# Antibody Fv mutations against a BamA POTRA domain

The target was a POTRA domain of outer membrane protein assembly factor BamA from Neisseria meningitidis serogroup B.

Target sequence: PTIGSLNITGAKMLQNDAIKKNLESFGLAQSQYFNQATLNQAVAGLKEEYLGRGKLNIQITPKVTKLARNRVDIDITIDEG

Starting Fv, numbered sequentially along each chain: VH: EVQLVESGGGLVQPGGSLRLSCAASGFSIIRFGIHWVRQAPGKGLEWVGAINAFIGNTNYADSVKGRFTISADTSKNTAYLQMNSLRAEDTAVYYCARGILVLIDNPLSYWGQGTLVTVSS VL: DIQMTQSPSSLSASVGDRVTITCRASQVIDDDLAWYQQKPGKAPKLLIYAADELESGVPSRFSGSGSGTDFTLTISSLQPEDFATYYCQQYYSLPQTFGQGTKVEIK

The predicted pose of the binder on its target:
Amino acid sequence: PTIGSLNITGAKMLQNDAIKKNLESFGLAQSQYFNQATLNQAVAGLKEEYLGRGKLNIQITPKVTKLARNRVDIDITIDEG
Amino acid sequence: EVQLVESGGGLVQPGGSLRLSCAASGFSIIRFGIHWVRQAPGKGLEWVGAINAFIGNTNYADSVKGRFTISADTSKNTAYLQMNSLRAEDTAVYYCARGILVLIDNPLSYWGQGTLVTVSS
Amino acid sequence: DIQMTQSPSSLSASVGDRVTITCRASQVIDDDLAWYQQKPGKAPKLLIYAADELESGVPSRFSGSGSGTDFTLTISSLQPEDFATYYCQQYYSLPQTFGQGTKVEIK
């Protein structure tokens, strides 16, 4: 499937726009092929960064929604605790 | 804990080559950008280049483009700076640094201790 | 390339003083600006990112402000450990570039 949209909410310390750029730099950008393993790596990196900064209660919730024409939307909700 | 350790610095003649290593621990270099920044004796900081090891893209400052190559060995969690056609103005302490994220256009949150490269006859 | 110009190049101050360092970008960089502290013989240390976000573990006497092209680092009450050289850096576009540095010395 290809990626329709990528939306980030809830990031204050690292900012939503920076996290979006980060996911795009993994190859998770609009019109690119979606890869679950890639998303898992990107989320692991975010968690590593937050934990290293002392955010021990970080919750990162990715939601992948299947759309028509073999597309997906990616919504990532960040609760910094 | 996040650590970066540079090695491979030394004395080299003009026109020579040298390879620097940046051994990372406490994080995986496949998920974070690795940068090289240098500082000539008594001078300011100069960004040299960076690698996104996940997709393999690199970017370089104009002053080193075509002469320096950044690479990564993710199985060893180590980045490298291959320096060719060295000039006197390349004399500097070379730092490796990690970005906040995998981006190569972000702030540099962790730094190594630096390794000195001296280019002199 | 985006040129970063710091002012002043050096300053002398006493413990307890309020210190202000400025950084100007040659073009708009939004808030993609970081500040670093460097002591002799040591690697730089990140203080501020996103123009005004304090890095973890950095004392609250450090603050950043500004956006666009004009940025300021302020130390509200200078401490003995704050005598160092300070660098601004833009990460808006590649190549990333640093200011020339500001040396803060004891008066």

All structures and binding outcomes were computed predictions, not measurements.

## Step 1. Heavy-chain Phe32→Tyr

Phe32→Tyr, placed in the starting design, shifted predicted binding very unfavorably. The CDR-H1 phenylalanine had rested against target Gly45, Glu48 and Glu49, whereas the variant could not be placed reliably. The snug site beside the helix may have had no room for an added hydroxyl.

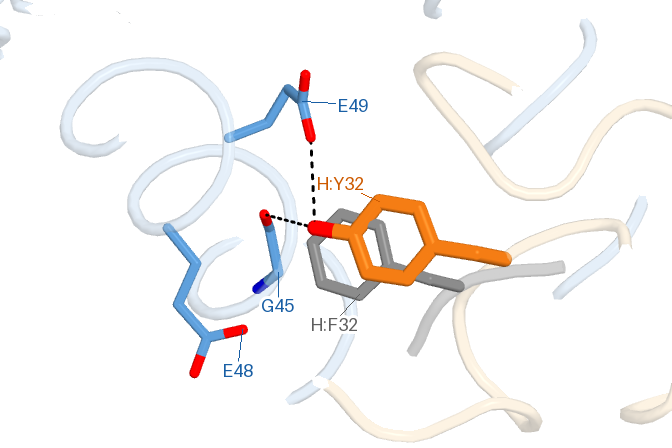
Heavy-chain Phe32→Tyr beside target Gly45, Glu48 and Glu49, with the old side chain gray, the new one orange and target residues blue. Dashes in these pictures mark polar contacts in a single prediction; the discussion ignores those that don't recur across predictions.

## Step 2. Heavy-chain Asn52→Ser

In this binder, Asn52→Ser reduced predicted binding. The CDR-H2 asparagine had hydrogen-bonded to the backbone of target Ser25, while serine held no consistent contact. Its smaller size may have left the loop less well supported, although heavy-chain Ile55 now reached target Ser25.

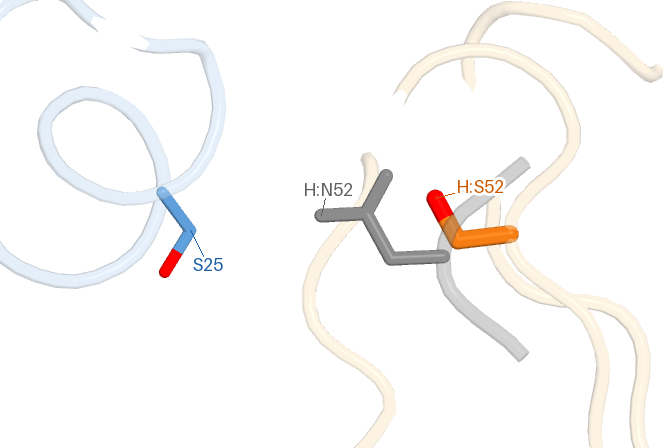
Heavy-chain Asn52→Ser near target Ser25.

## Step 3. Heavy-chain Leu103→Thr

Leu103→Thr was flagged as probably looser than the current lead. In CDR-H3, leucine had lain against target Lys21 and Asn22; threonine met Lys21 and Ser25 instead. A short, polar side chain probably covered the hydrocarbon stem of the lysine less well.

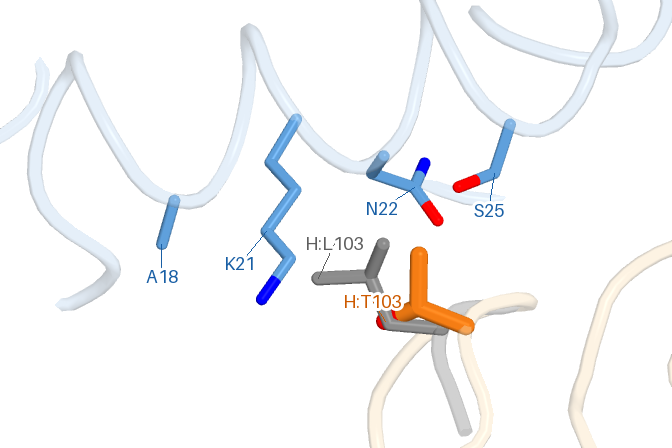
Heavy-chain Leu103→Thr with target Ala18, Lys21, Asn22 and Ser25.

## Step 4. Heavy-chain Ser28→Thr

Ser28→Thr shifted predicted binding favorably and was carried forward. The CDR-H1 serine had only grazed target Glu48, but threonine hydrogen-bonded to it through both side chain and backbone. The added methyl may have steadied the hydroxyl toward the carboxylate. Heavy-chain Arg31 also settled against target Glu48, giving up packing with Phe26 and Gln41.

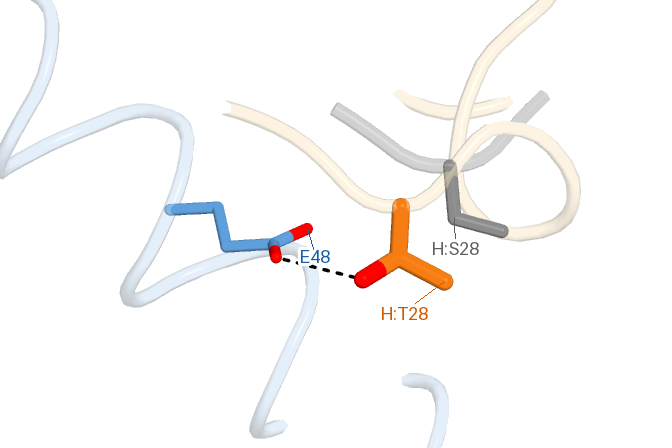
Heavy-chain Ser28→Thr beside target Glu48.

## Step 5. Heavy-chain Asp105→Arg

Asp105→Arg sharply reduced modelled binding. The CDR-H3 aspartate had formed a salt bridge with target Lys21, while arginine found no stable partner. Reversing the charge probably turned attraction into repulsion. The backbone hydrogen bond from heavy-chain Val102 to target Asn22 also disappeared.

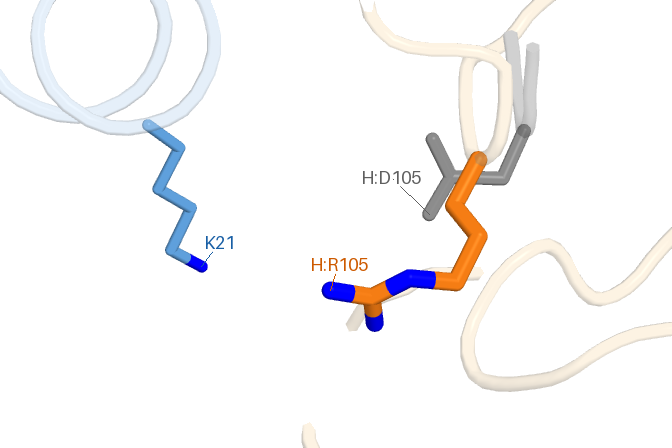
Heavy-chain Asp105→Arg near target Lys21.

## Step 6. Heavy-chain Ile100→Phe and Leu103→Gly

Ile100→Phe with Leu103→Gly was predicted to bind more loosely than the current lead. Within CDR-H3, phenylalanine extended isoleucine's contact with target Glu49 to Leu14 and Arg53. Glycine traded packing on target Lys21 and Asn22 for a backbone hydrogen bond to Asn22. Heavy-chain Thr28 also lost its side-chain bond to target Glu48. The cost could not be divided between the mutations.

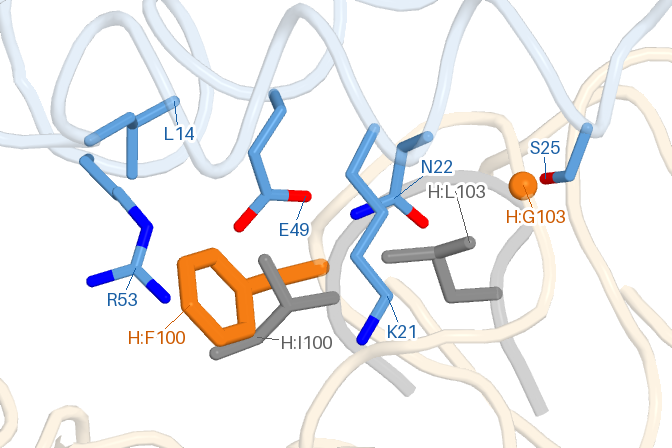
Heavy-chain Ile100→Phe and Leu103→Gly with target Leu14, Lys21, Asn22, Glu49 and Arg53.

## Step 7. Heavy-chain Phe54→Ala and light-chain Tyr49→His

Together, Phe54→Ala and Tyr49→His moved predicted binding far in the unfavorable direction. The CDR-H2 ring had covered target Phe26, Thr38 and Gln41, while the light-chain framework tyrosine had no persistent contact in the current lead. No dependable complex emerged. Removing the heavy-chain ring seemed the likelier cause, but it was not tested alone.

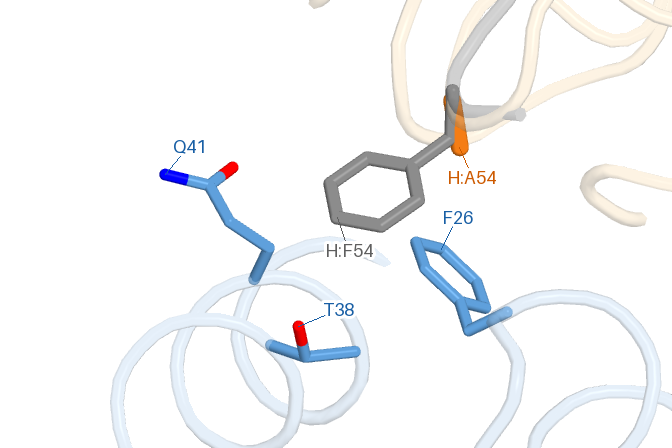
Heavy-chain Phe54→Ala, with the variant laid onto the earlier design's pose, near target Phe26, Thr38 and Gln41.

## Step 8. Heavy-chain Leu101→Gln

In this binder, Leu101→Gln greatly weakened predicted binding. The CDR-H3 leucine had nestled among target Asn22, Leu46 and Glu49, with a backbone hydrogen bond to Glu49. With glutamine, the binding position became uncertain. Burying a polar amide beside target Leu46 was probably costly.

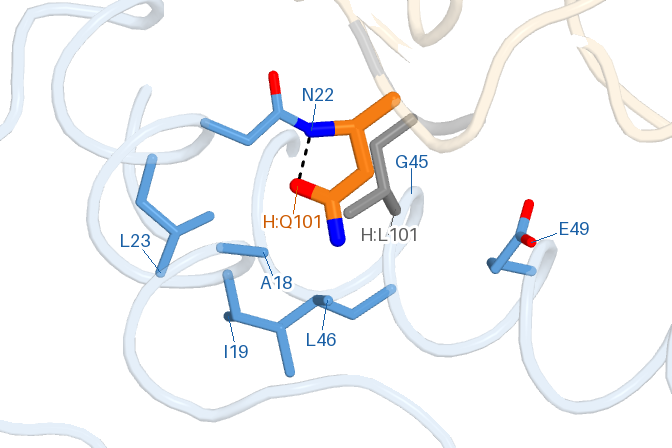
Heavy-chain Leu101→Gln among target Ile19, Asn22, Leu46 and Glu49.

## Step 9. Heavy-chain Asn52→Gln and Pro107→Phe

Asn52→Gln with Pro107→Phe was flagged as probably tighter and became the current lead. Glutamine in CDR-H2 gave up the hydrogen bond to target Ser25, and neither residue at CDR-H3 position 107 touched the target consistently. Heavy-chain Ile55 gained packing on target Ser25, and heavy-chain Val102 on Asn22, though heavy-chain Arg98 drew near the like-charged target Arg53. Direct contacts did not explain the gain; the pair may have acted through loop shape.

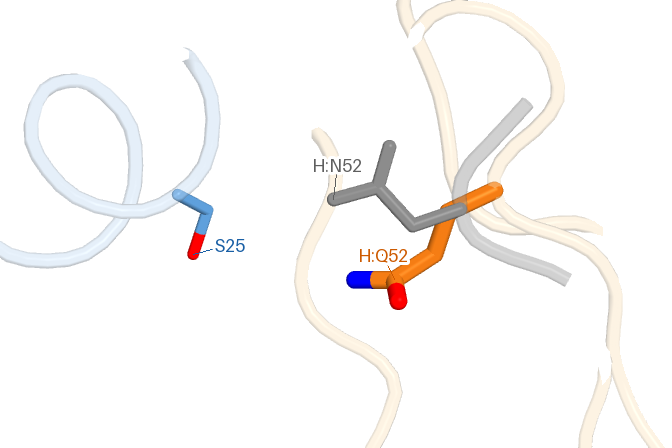
Heavy-chain Asn52→Gln near target Ser25.

## Step 10. Heavy-chain Arg31→Trp and Ile55→Val

Placed in the current lead, Arg31→Trp and Ile55→Val shifted computed binding very unfavorably. The CDR-H1 arginine had hydrogen-bonded to target Gln41 and paired with Glu48. Tryptophan offered only packing, on target Phe26, Ala44, Gly45 and Glu48. In CDR-H2, the shorter valine scarcely reached target Ser25, where isoleucine had rested. Either loss could have contributed.

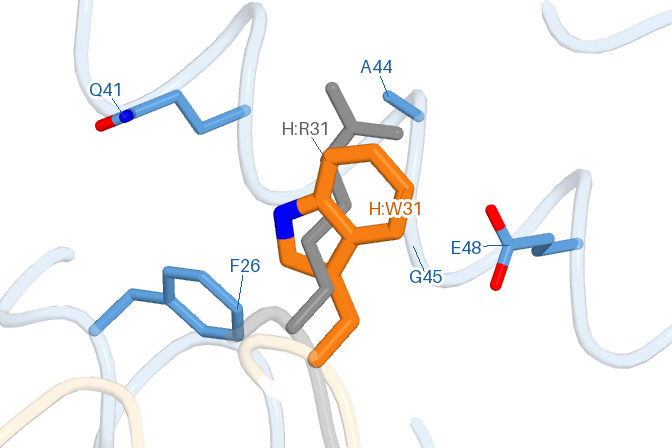
Heavy-chain Arg31→Trp with target Phe26, Gln41, Ala44, Gly45 and Glu48.

## Step 11. Heavy-chain Leu103→Gly

On its own, Leu103→Gly greatly reduced predicted binding. Leucine had been lying against target Ala18 and Lys21, and glycine made only a backbone hydrogen bond to Asn22. That bond apparently could not make up for the missing nonpolar surface, and glycine may also have loosened CDR-H3.

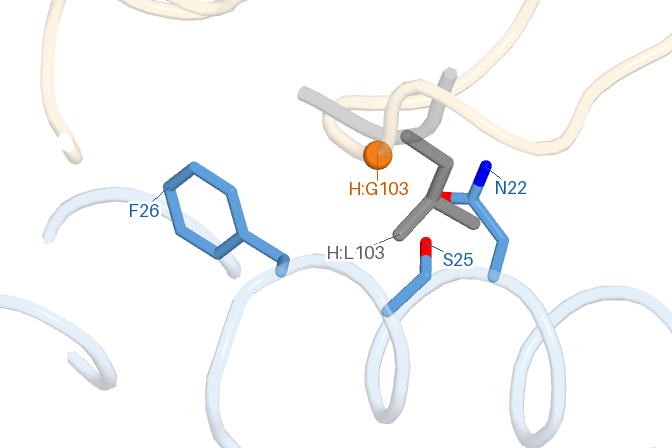
Heavy-chain Leu103→Gly, with the old binder laid onto the new pose, near target Asn22, Ser25 and Phe26.

## Step 12. Heavy-chain Val102→Pro

Val102→Pro was flagged as probably far looser than the current lead. This CDR-H3 valine had touched target Asn22 and Phe26 and hydrogen-bonded to Asn22 through its backbone. The variant gave no trustworthy placement. Proline lacks a backbone NH and restricts the chain, either of which could have disrupted that arrangement.

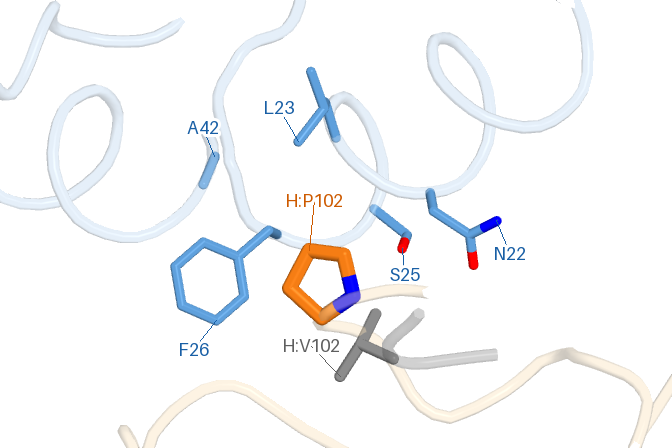
Heavy-chain Val102→Pro beside target Asn22, Ser25 and Phe26.

## Step 13. Light-chain Tyr92→Asp

Tyr92→Asp left predicted binding about where it was and was not kept. Neither side chain at this CDR-L3 position engaged the target steadily, which probably explained the tolerance of a new charge. Heavy-chain Leu101 picked up target Ile19 without evident benefit.

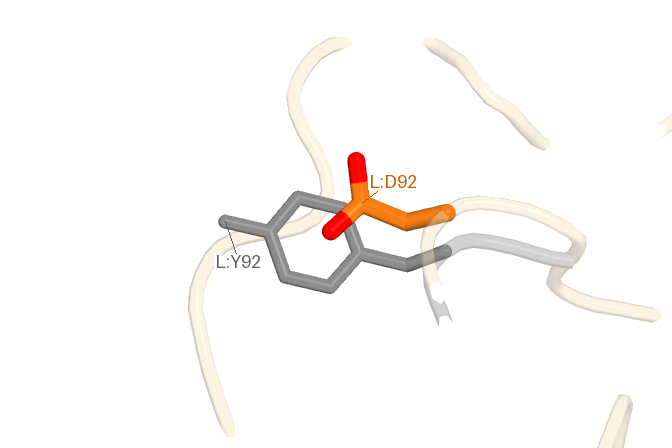
Light-chain Tyr92→Asp, with no target residue close enough to be drawn.

## Step 14. Heavy-chain Phe54→Pro and Ile100→Val

In this binder, Phe54→Pro with Ile100→Val cut predicted binding steeply. Proline in CDR-H2 kept contact with target Phe26 but lost Thr38 and Gln41. At position 100 in CDR-H3, both residues merely brushed target Glu49 and Arg53, with valine also skimming Leu14. Suspicion again fell on the missing ring, although the pairing prevented a firm assignment.

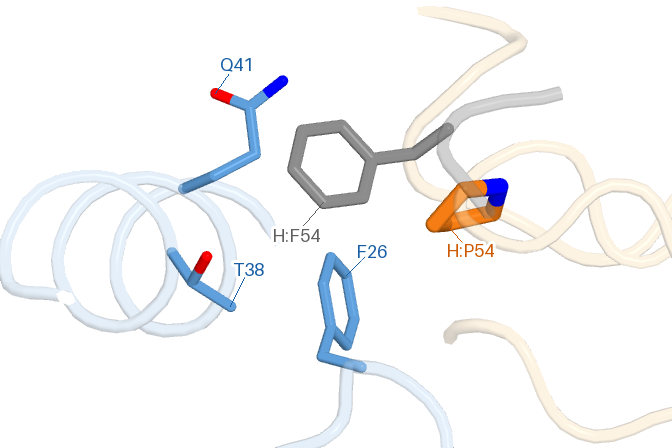
Heavy-chain Phe54→Pro with target Phe26, Thr38 and Gln41.

## Step 15. Heavy-chain Asp105→Arg

Retried in the current lead, Asp105→Arg came out as probably much looser. The salt bridge to target Lys21 vanished again, and a new hydrogen bond between light-chain Glu53 and target Gln15 did not compensate. The same result in a different background supported a preference for negative charge here.

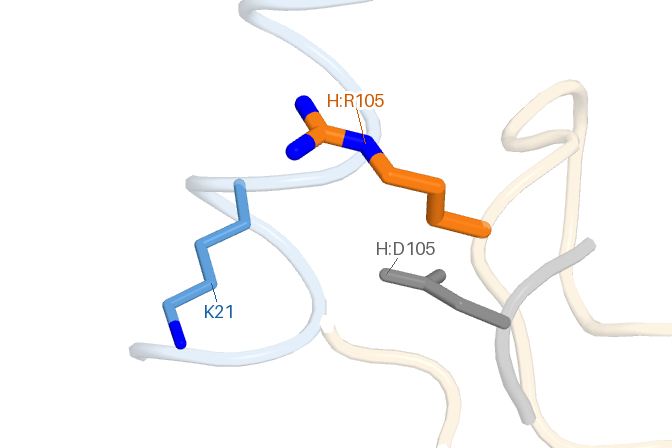
Heavy-chain Asp105→Arg near target Lys21.

## Step 16. Heavy-chain Val102→Ile

Val102→Ile moved predicted binding in the favorable direction and was carried forward. Isoleucine preserved the backbone hydrogen bond to target Asn22 and the packing on Asn22 and Phe26, while heavy-chain Ile55 also reached Phe26. The extra carbon may have filled the space beside the target's ring more closely without disturbing the backbone.

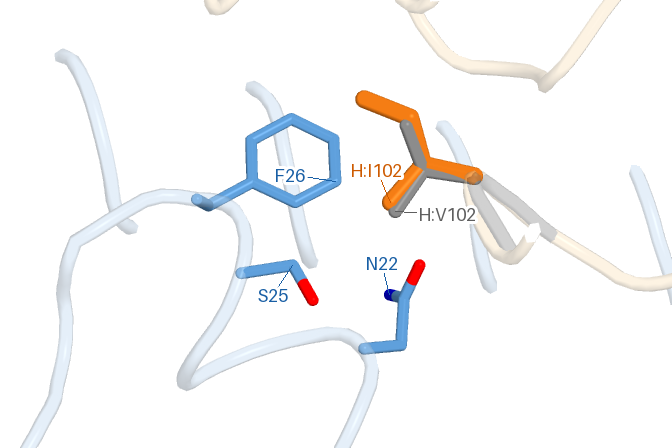
Heavy-chain Val102→Ile beside target Asn22, Ser25 and Phe26.

## Step 17. Heavy-chain Arg31→Gln and Leu101→Gln

Arg31→Gln with Leu101→Gln severely reduced modelled binding. The pair removed the charge that bridged to target Glu48 and the nonpolar side chain against target Leu46, and no reliable complex was obtained. Leu101→Gln alone had done the same in step 8, so little could be learned about position 31.

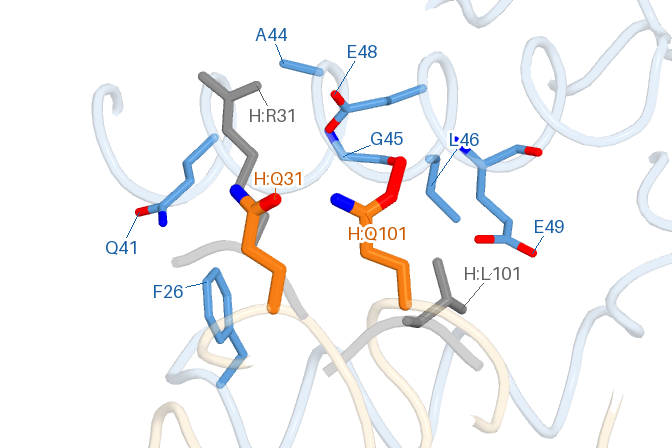
Heavy-chain Leu101→Gln and Arg31→Gln with target Gln41, Gly45, Leu46, Glu48 and Glu49.

## Step 18. Heavy-chain Leu103→His

Leu103→His was flagged as probably looser than the current lead. Leucine had rested on target Lys21 alone, while histidine spread across Lys21, Asn22 and Ser25 and hydrogen-bonded to the latter two. The richer contacts did not account for the decline. Shedding water from the polar ring may have been costly, and heavy-chain Leu101 lost its packing on target Glu49.

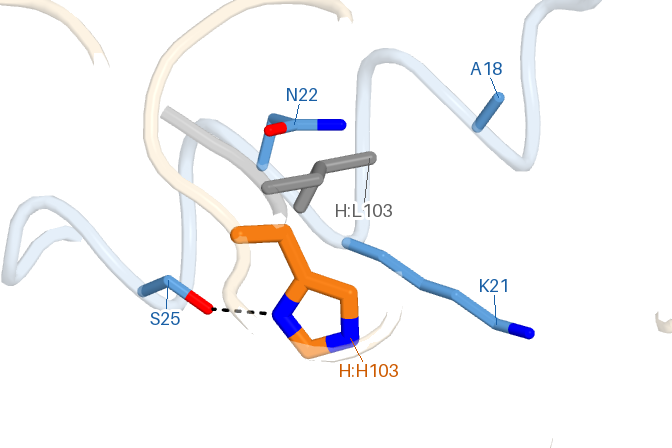
Heavy-chain Leu103→His with target Ala18, Lys21, Asn22 and Ser25.

## The resulting design

The best design came from step 16 and carried heavy-chain Ser28→Thr, Asn52→Gln, Val102→Ile and Pro107→Phe. It was predicted to bind far better than the starting Fv, with a confidently modelled interface.

Final sequence: VH: EVQLVESGGGLVQPGGSLRLSCAASGFTIIRFGIHWVRQAPGKGLEWVGAIQAFIGNTNYADSVKGRFTISADTSKNTAYLQMNSLRAEDTAVYYCARGILILIDNFLSYWGQGTLVTVSS VL: DIQMTQSPSSLSASVGDRVTITCRASQVIDDDLAWYQQKPGKAPKLLIYAADELESGVPSRFSGSGSGTDFTLTISSLQPEDFATYYCQQYYSLPQTFGQGTKVEIK

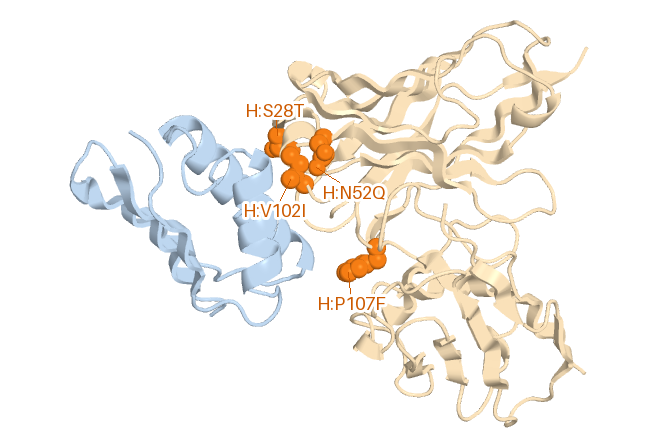
The whole final complex, with the target pale blue, the binder pale orange and side chains that differ from the start as orange spheres.

## What the predictions favored

The predictions favored close-fitting nonpolar side chains from the heavy chain against the target's helices. These were Phe32 over target Gly45, Leu101 beside Leu46, Ile102 against Asn22 and Phe26, and Leu103 along Lys21. Heavy-chain Phe54 on target Phe26, Thr38 and Gln41 also looked important, though it was only changed alongside other residues.

Around this packing, the models favored complementary polar partners. Heavy-chain Thr28 supplied a hydroxyl for target Glu48, and heavy-chain Asp105 a negative charge for target Lys21. Heavy-chain Arg31 paired with target Glu48, heavy-chain Arg98 with target Glu49, and light-chain Glu55 with target Arg53, although none of those three was tested alone. Heavy-chain Gln52 and Phe107 were supported only as a pair.

In the heavy chain, the predictions argued against tyrosine at 32, serine at 52, glutamine at 101, proline at 102, glycine or polar residues at 103, and positive charge at 105. Predicted gains came from conservative changes in single side chains or from indirect effects, and extra hydrogen bonds did not make up for replacing a well-fitted leucine.